A nanobody against a nucleoside phosphorylase domain-containing protein

The target is a nucleoside phosphorylase domain-containing protein from unclassified Candidatus Margulisiibacteriota, possibly a single domain of it.

Target sequence: MPKKILIAAALKIEIAPFCKHLNAKLVSSNKNLTVYQSTLENICVTIANFGVGNAFNKNLKQFDMQSIDAAFLIGMAGGLKTQQKIGDIAFPENIISVTTKNLSEVKHPSENFLYKLKTIRPAGNILCTNKIINNAEKKALAPDVDFVDMESYHFCNNCVTRDIPFLVIKALSDNLTTQFPKLEFLIGNPFKKDFWKSFFYFLKNPRELFWLWKMYKNMDKAVNANYKSVLAVIQELFAK

Starting nanobody, numbered sequentially along the chain: EVQLVESGGGLVQAGGSLRLSCVASGIILSEFLNAWYRQPPGNERDWVATIYLERPSYADSVKGRFTVSRDNAKNTLYLQMNSLEPEDTATYYCWDFENDIWGQGTLVTVSS

Predicted complex (target, then binder):
Amino acid sequence: MPKKILIAAALKIEIAPFCKHLNAKLVSSNKNLTVYQSTLENICVTIANFGVGNAFNKNLKQFDMQSIDAAFLIGMAGGLKTQQKIGDIAFPENIISVTTKNLSEVKHPSENFLYKLKTIRPAGNILCTNKIINNAEKKALAPDVDFVDMESYHFCNNCVTRDIPFLVIKALSDNLTTQFPKLEFLIGNPFKKDFWKSFFYFLKNPRELFWLWKMYKNMDKAVNANYKSVLAVIQELFAK
Amino acid sequence: EVQLVESGGGLVQAGGSLRLSCVASGIILSEFLNAWYRQPPGNERDWVATIYLERPSYADSVKGRFTVSRDNAKNTLYLQMNSLEPEDTATYYCWDFENDIWGQGTLVTVSS
Repeated sequence: MPKKILIAAALKIEIAPFCKHLNAKLVSSNKNLTVYQSTLENICVTIANFGVGNAFNKNLKQFDMQSIDAAFLIGMAGGLKTQQKIGDIAFPENIISVTTKNLSEVKHPSENFLYKLKTIRPAGNILCTNKIINNAEKKALAPDVDFVDMESYHFCNNCVTRDIPFLVIKALSDNLTTQFPKLEFLIGNPFKKDFWKSFFYFLKNPRELFWLWKMYKNMDKAVNANYKSVLAVIQELFAK
Repeated sequence: EVQLVESGGGLVQAGGSLRLSCVASGIILSEFLNAWYRQPPGNERDWVATIYLERPSYADSVKGRFTVSRDNAKNTLYLQMNSLEPEDTATYYCWDFENDIWGQGTLVTVSS
């Protein structure tokens, strides 16, 4: 019987390698939700980006997963330790939320996959948070947390509630030493971006263009490493 | 209205001890994660100690000398600093992760 899997992410850039390499066909596109369909051997693959923050949670809750045999959360995560490298795989054993006051409330990857995995196994802690953690703040988290993201706990909770087996497999787009551009007025602004403010900002701050380019290169490296690792896991679990 | 207030800083001779307090008002301290940071004169703010749920962790430079603790009944975070060295001279700040707020700092000066 063909298997049906979901590959879920927040951002279009995170699903782009899958859509490209699997020749995925667009099925639907709504605000903050784009869905593609493809086939890998005898595996039916649904690929979707659900948006960020509240949009991710809302779109995921409303998404029809009744026929899905397994779900994968993919994308980028932040590393909290200096020895971690851009493109390293974040395959957490423990998925923690800010509201998790009791270790028994921590979410874990579905056990029914673990006995089949020989190449990559879950390890370490990911903290799901609703805010961007700067490098100074990462130091306080690093003793107890290996990775940070913004989707993992919500995804896992949704899958548990629906009794859907799942894995979380991400790749690092940054670590404790990564420098970021100072584009606060451009990145977090819900209003239209102002071309002239951006132009004059970069005229005054030419090094910020370098950090912006570096950030993009790191993201590109991470999403491609993520694609390769997730593809390998899917083939190990479902190819026969 | 919502704030963290550090106290207990001051001048102390090398080898001495101080106990810093960070009292939260207008909020309840996060049970998840609280931390102490310090900013030496002319330097960047740097991590000192964390209490994660009930597990303490320390920067290598303060291990064995400093102890972080939290008293939920008093809504207070503590930093016990023993065997102080001149290199510990800094403004000390407390941080609450969940509410993302910082205190105003308390100055610690360790003289030779």

All structures and binding effects here are computed predictions that experiments would have to confirm.

1. What does N99Y, in the binder's CDR3, do to the starting design? It ranks far lower, and the start remains the incumbent. N99 has no lasting contact with the target, yet with tyrosine there the complex cannot be modelled reliably. The contacts do not explain why.

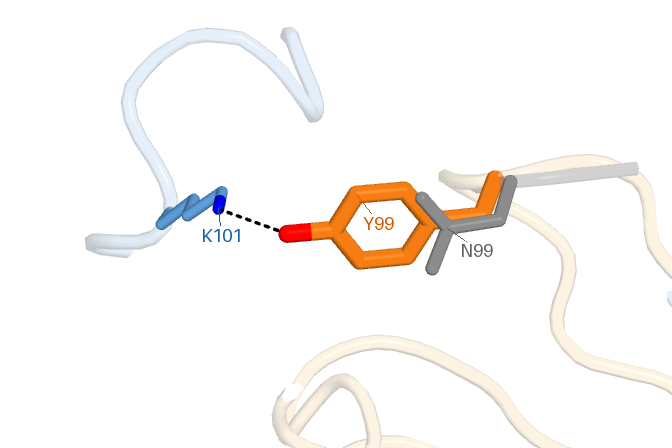
N99Y near target K101, with the old side chain gray, the new one orange and target residues blue. These views use one predicted model apiece and draw its polar contacts as dashes; the description keeps to bonds found in a majority of the models.

2. How does L53R in CDR2 fare? Computed binding goes up sharply, and this candidate becomes the incumbent. Leucine makes no consistent contact, whereas arginine lies against target L103 and forms a salt bridge with target E105. Its long stem and charged tip probably suit these neighboring greasy and acidic residues. Binder F32 also gains target L103, while binder F97 slips off target K131.

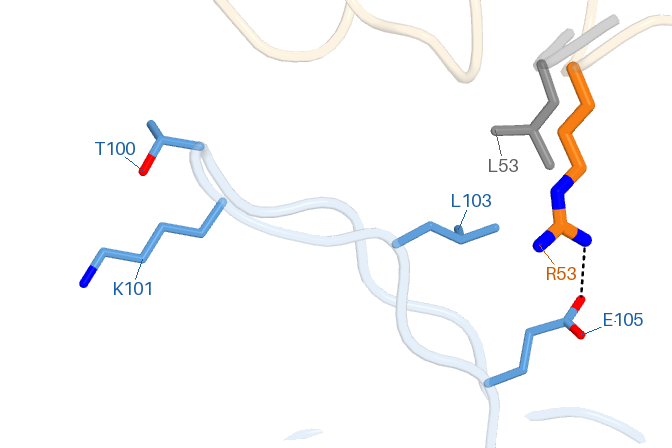
L53R with target T100, K101, L103 and E105.

3. What follows from pairing T50I and Y52G in CDR2? The candidate ranks far worse and is dropped. No dependable binding arrangement emerges. Isoleucine lacks the hydroxyl with which T50 hydrogen-bonds to the backbone of target A140, and glycine removes the ring resting on target D144. Either loss could be responsible.

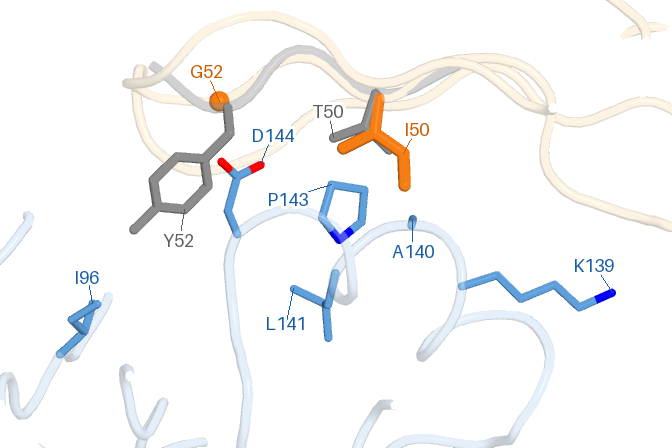
T50I and Y52G, laid onto the earlier design's pose, with target residues including A140, L141 and D144.

4. What about R55K in CDR2 with D100S in CDR3? The pair is predicted to bind better and is carried forward. Lysine keeps arginine's salt bridge to target D144. Serine gives up a salt bridge to target K131, now only grazing it, but removes a negative charge close to target E137. Binder F32 gains contact with target I96, and the backbone of binder E98 gains a hydrogen bond to target K131. Relief of repulsion may help, though neither substitution is tested alone.

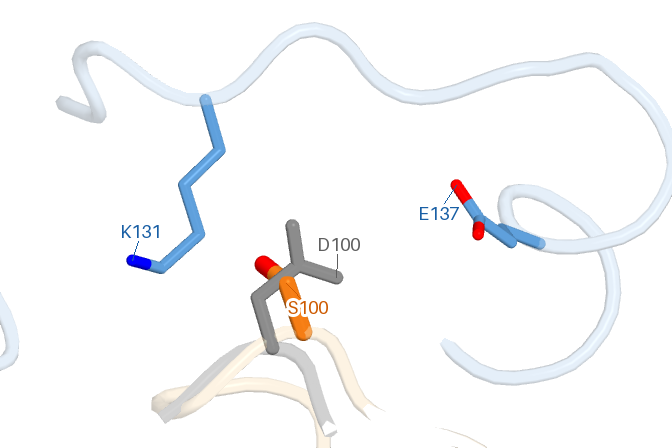
D100S with target K131 and E137.

5. Where does E98D in CDR3 rank? About level with the incumbent, which stays. Glutamate lies along target V98, T99 and T100 and hydrogen-bonds to the backbone of the last. The shorter aspartate keeps only the contact with target T100 and its own backbone bond to target K131, so the extra reach appears dispensable.

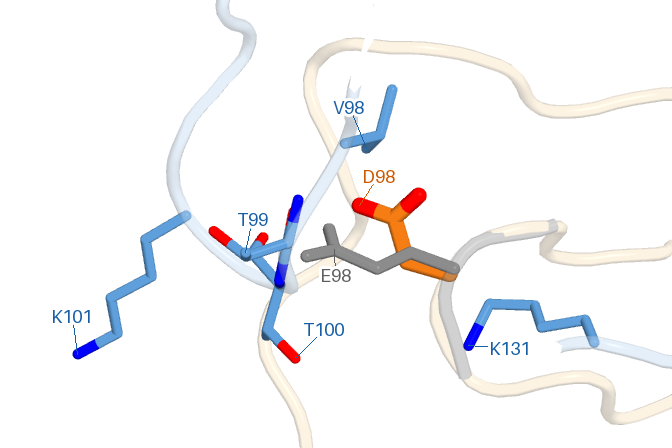
E98D with target V98, T99, T100, K101 and K131.

6. Suppose E98D comes with its CDR3 neighbor F97V? This is expected to be a much weaker binder and is discarded. The model finds no convincing placement. Since E98D alone is neutral, suspicion falls on valine, probably too small to replace a ring that touches target L127, K131, I133 and L141.

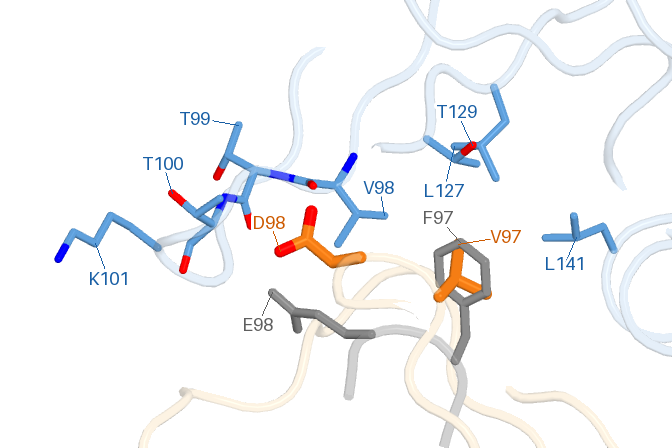
E98D and F97V with target residues including V98, T100, L127 and L141.

7. How does F32Y in CDR1 work with F97L in CDR3? Computed binding goes down steeply, so neither is kept. Tyrosine retains target I96 and L103 but loses V98 and L127. Leucine touches target V98 and L141 but loses L127, K131 and I133, and binder E98 loses its backbone bond to target K131. Poorer coverage of this largely hydrophobic patch is a plausible cause, though the blame cannot be divided.

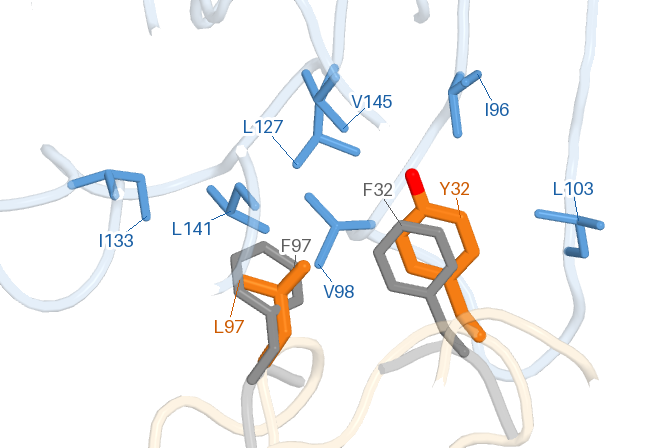
F32Y and F97L with target residues including I96, V98, L103, L127, I133 and L141.

8. What is the effect of Y52I alone in CDR2? It ranks far lower, and the incumbent holds. Isoleucine still touches target D144, as tyrosine does. Binder F97 gains target V98, and a hydrogen bond to target K131 now comes from binder S100 instead of E98. These shifts hardly explain so large a drop, although a flat, polar-tipped ring may suit this spot beside an aspartate.

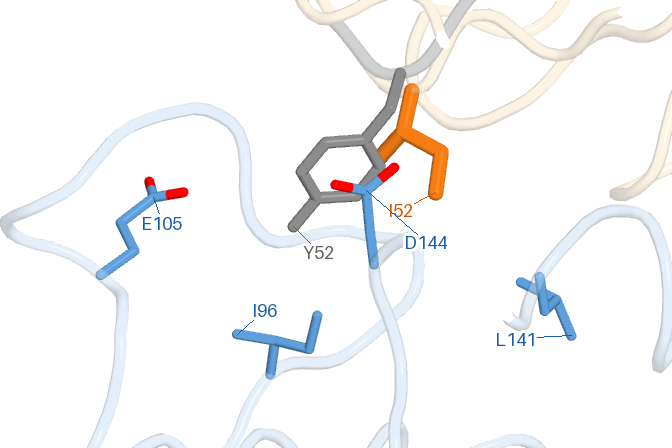
Y52I with target I96, E105, L141 and D144.

9. What happens with A35V in CDR1 and W95R in CDR3? The candidate is predicted to bind far worse and is set aside. Its position on the target becomes uncertain. A35 just brushes target A140, while W95 covers target E137 and A140. Arginine could in principle pair with that glutamate, but losing the broad ring, crowding by valine, or both may outweigh any gain.

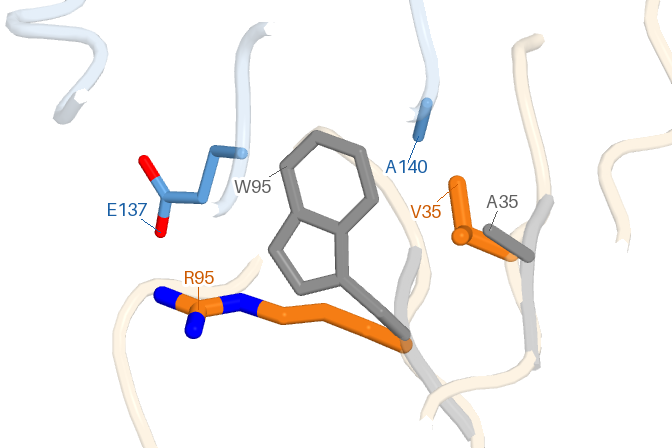
W95R and A35V, laid onto the earlier design's pose, with target E137 and A140.

10. How do T50P in CDR2 and E98W in CDR3 compare with the incumbent? They rank much worse and go no further. No reliable complex is predicted. Proline cannot supply threonine's hydrogen bond to target A140, and tryptophan may be too bulky beside target V98, T99 and T100. The two effects cannot be separated.

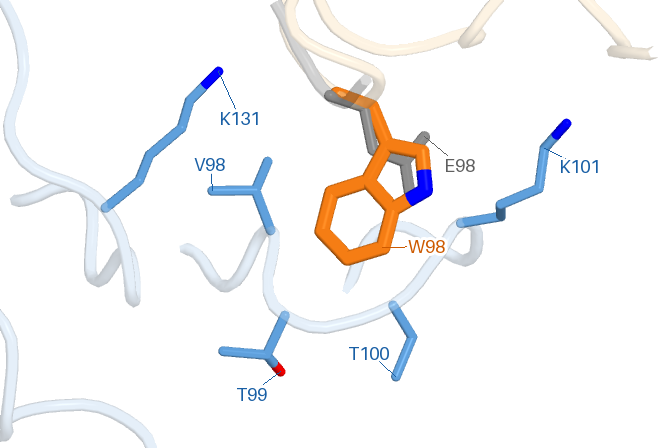
E98W with target V98, T99, T100, K101 and K131.

11. And S57A in CDR2 with E98Y in CDR3? Computed binding goes down a long way, and both are dropped. Again the nanobody has no well-defined placement. S57 sits against target P143, and alanine removes only its hydroxyl. A large ring at binder position 98 may be the greater disturbance, but that substitution is not isolated.

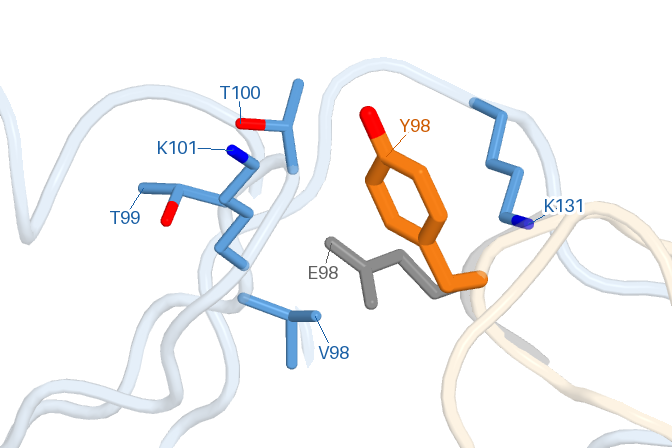
E98Y with target V98, T99, T100, K101 and K131.

12. What comes of F32P and L33I, both in CDR1? The ranking is essentially unchanged, as is the incumbent. Proline keeps target V98 and L103 but loses I96 and L127, while isoleucine keeps target L141 but loses A140. Binder T50, Y52 and F97 pick up target A140, L103 and V98 respectively, perhaps compensating. Binder R53 loses its salt bridge and binder E98 its contact with target V98. Neither that bridge nor an aromatic ring at position 32 seems essential in this setting.

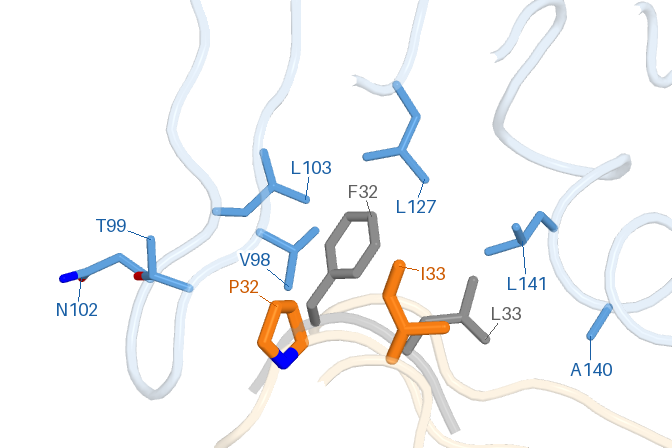
F32P and L33I with target residues including V98, L103, L127, A140 and L141.

13. How does T50I do alongside S57R in CDR2? It is expected to be a far weaker binder and is not retained. The complex is poorly determined. The threonine's bond to target A140 is again forfeited, and a long, charged arginine replaces the small serine beside target P143. Either could account for the drop.

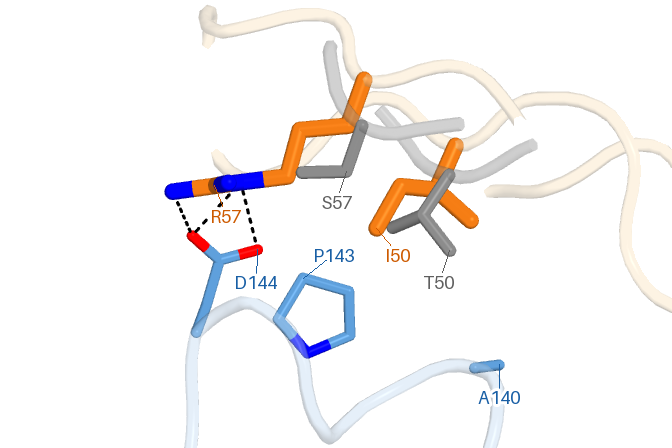
T50I and S57R with target A140, P143 and D144.

14. What does S57P do by itself in CDR2? It ranks far worse, leaving the incumbent in place. Proline still meets target P143, but binder K55 loses its salt bridge to target D144, and binder F32 loses target I96 and L127. Proline's constrained backbone may shift the binder enough to disturb distant contacts.

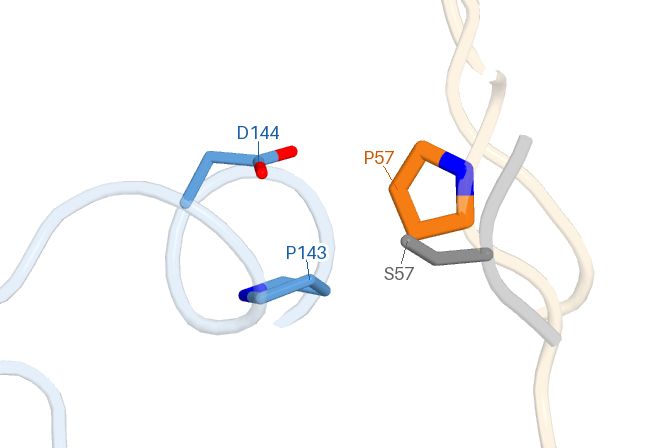
S57P with target P143 and D144.

15. Where does L33M in CDR1 land? It ranks lower and is not adopted. Leucine touches target A140 and L141, methionine only L141. Isoleucine also loses A140 in a candidate that holds level, so that loss alone is an incomplete explanation. A branched side chain may fit better than a flexible, linear one.

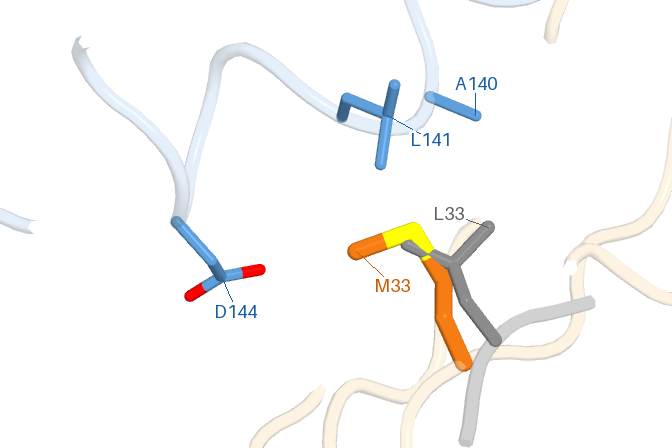
L33M with target A140, L141 and D144.

16. What results from E31K with N34V, both in CDR1? Computed binding goes up, making this the incumbent. E31 only skims target K101, N34 has no regular contact, and neither replacement engages the target consistently. Binder S100 gains a hydrogen bond to target K131, but so it does with Y52I, which ranks far lower. The contacts leave the gain unexplained, and neither substitution can be credited alone.

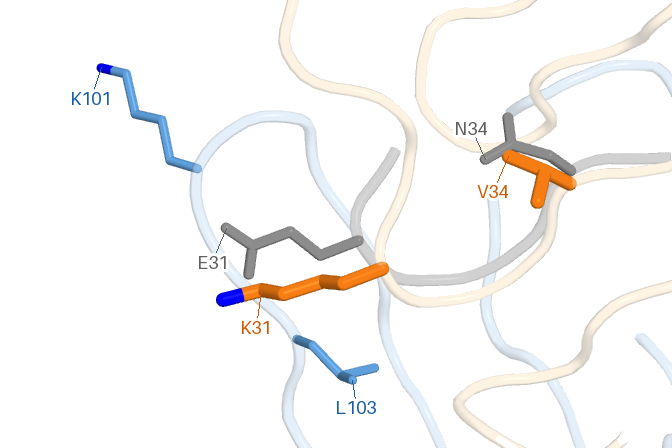
E31K and N34V with target K101 and L103.

17. What does I28T in CDR1 change? The candidate ranks about the same, so the incumbent stands. Neither side chain has a persistent target contact, which probably explains why a more polar residue is tolerated.

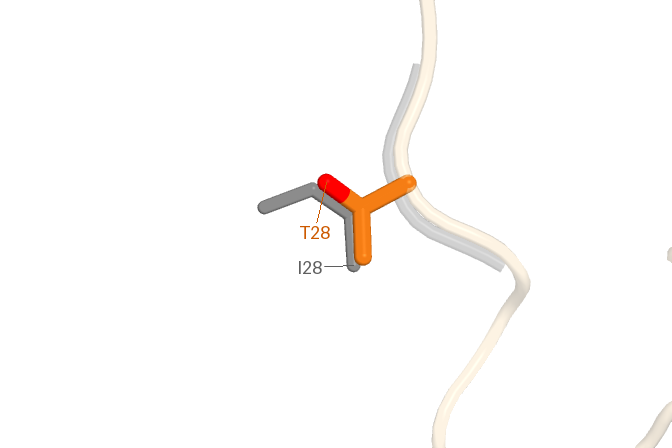
I28T, with no target residue close enough to be drawn.

The best design overall is candidate 16, which carries E31K, N34V, L53R, R55K and D100S. It ranks far higher than the start, and its interface is predicted with confidence.

Final sequence: EVQLVESGGGLVQAGGSLRLSCVASGIILSKFLVAWYRQPPGNERDWVATIYREKPSYADSVKGRFTVSRDNAKNTLYLQMNSLEPEDTATYYCWDFENSIWGQGTLVTVSS

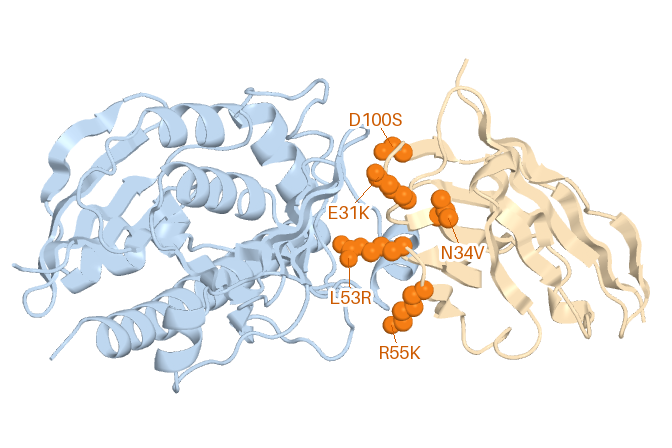
The whole final complex, with the target pale blue, the binder pale orange and side chains that differ from the start as orange spheres.

Against this target, the predictions favor hydrophobic cover for target I96, V98, L103, L127, I133 and L141. Binder F97, F32 and L33 provide it, with phenylalanine preferred at 97 and some latitude at 32 and 33. The target helix around A140 is met by binder W95 and by hydrogen bonds from T50 and Y37 to its backbone. Binder W47 covers target K139, A140 and P143, and binder D46 pairs with K139. Framework residues Y37, D46 and W47 are never varied, so their importance is inferred from contacts alone.

Around this core, the predictions favor arginine at binder position 53, near target L103 and E105, and a positive charge at 55 and tyrosine at 52, both facing target D144. The preferred design also has small serines at 57, beside target P143, and at 100, where it bonds to target K131 without bringing a negative charge near target E137. Either acidic residue serves at binder position 98.

The predictions disfavor Y52I, S57P, N99Y, L33M and, very likely, shrinking F97. Replacing T50 or W95, or putting a large ring at 98, also looks risky, although that evidence comes only from paired substitutions.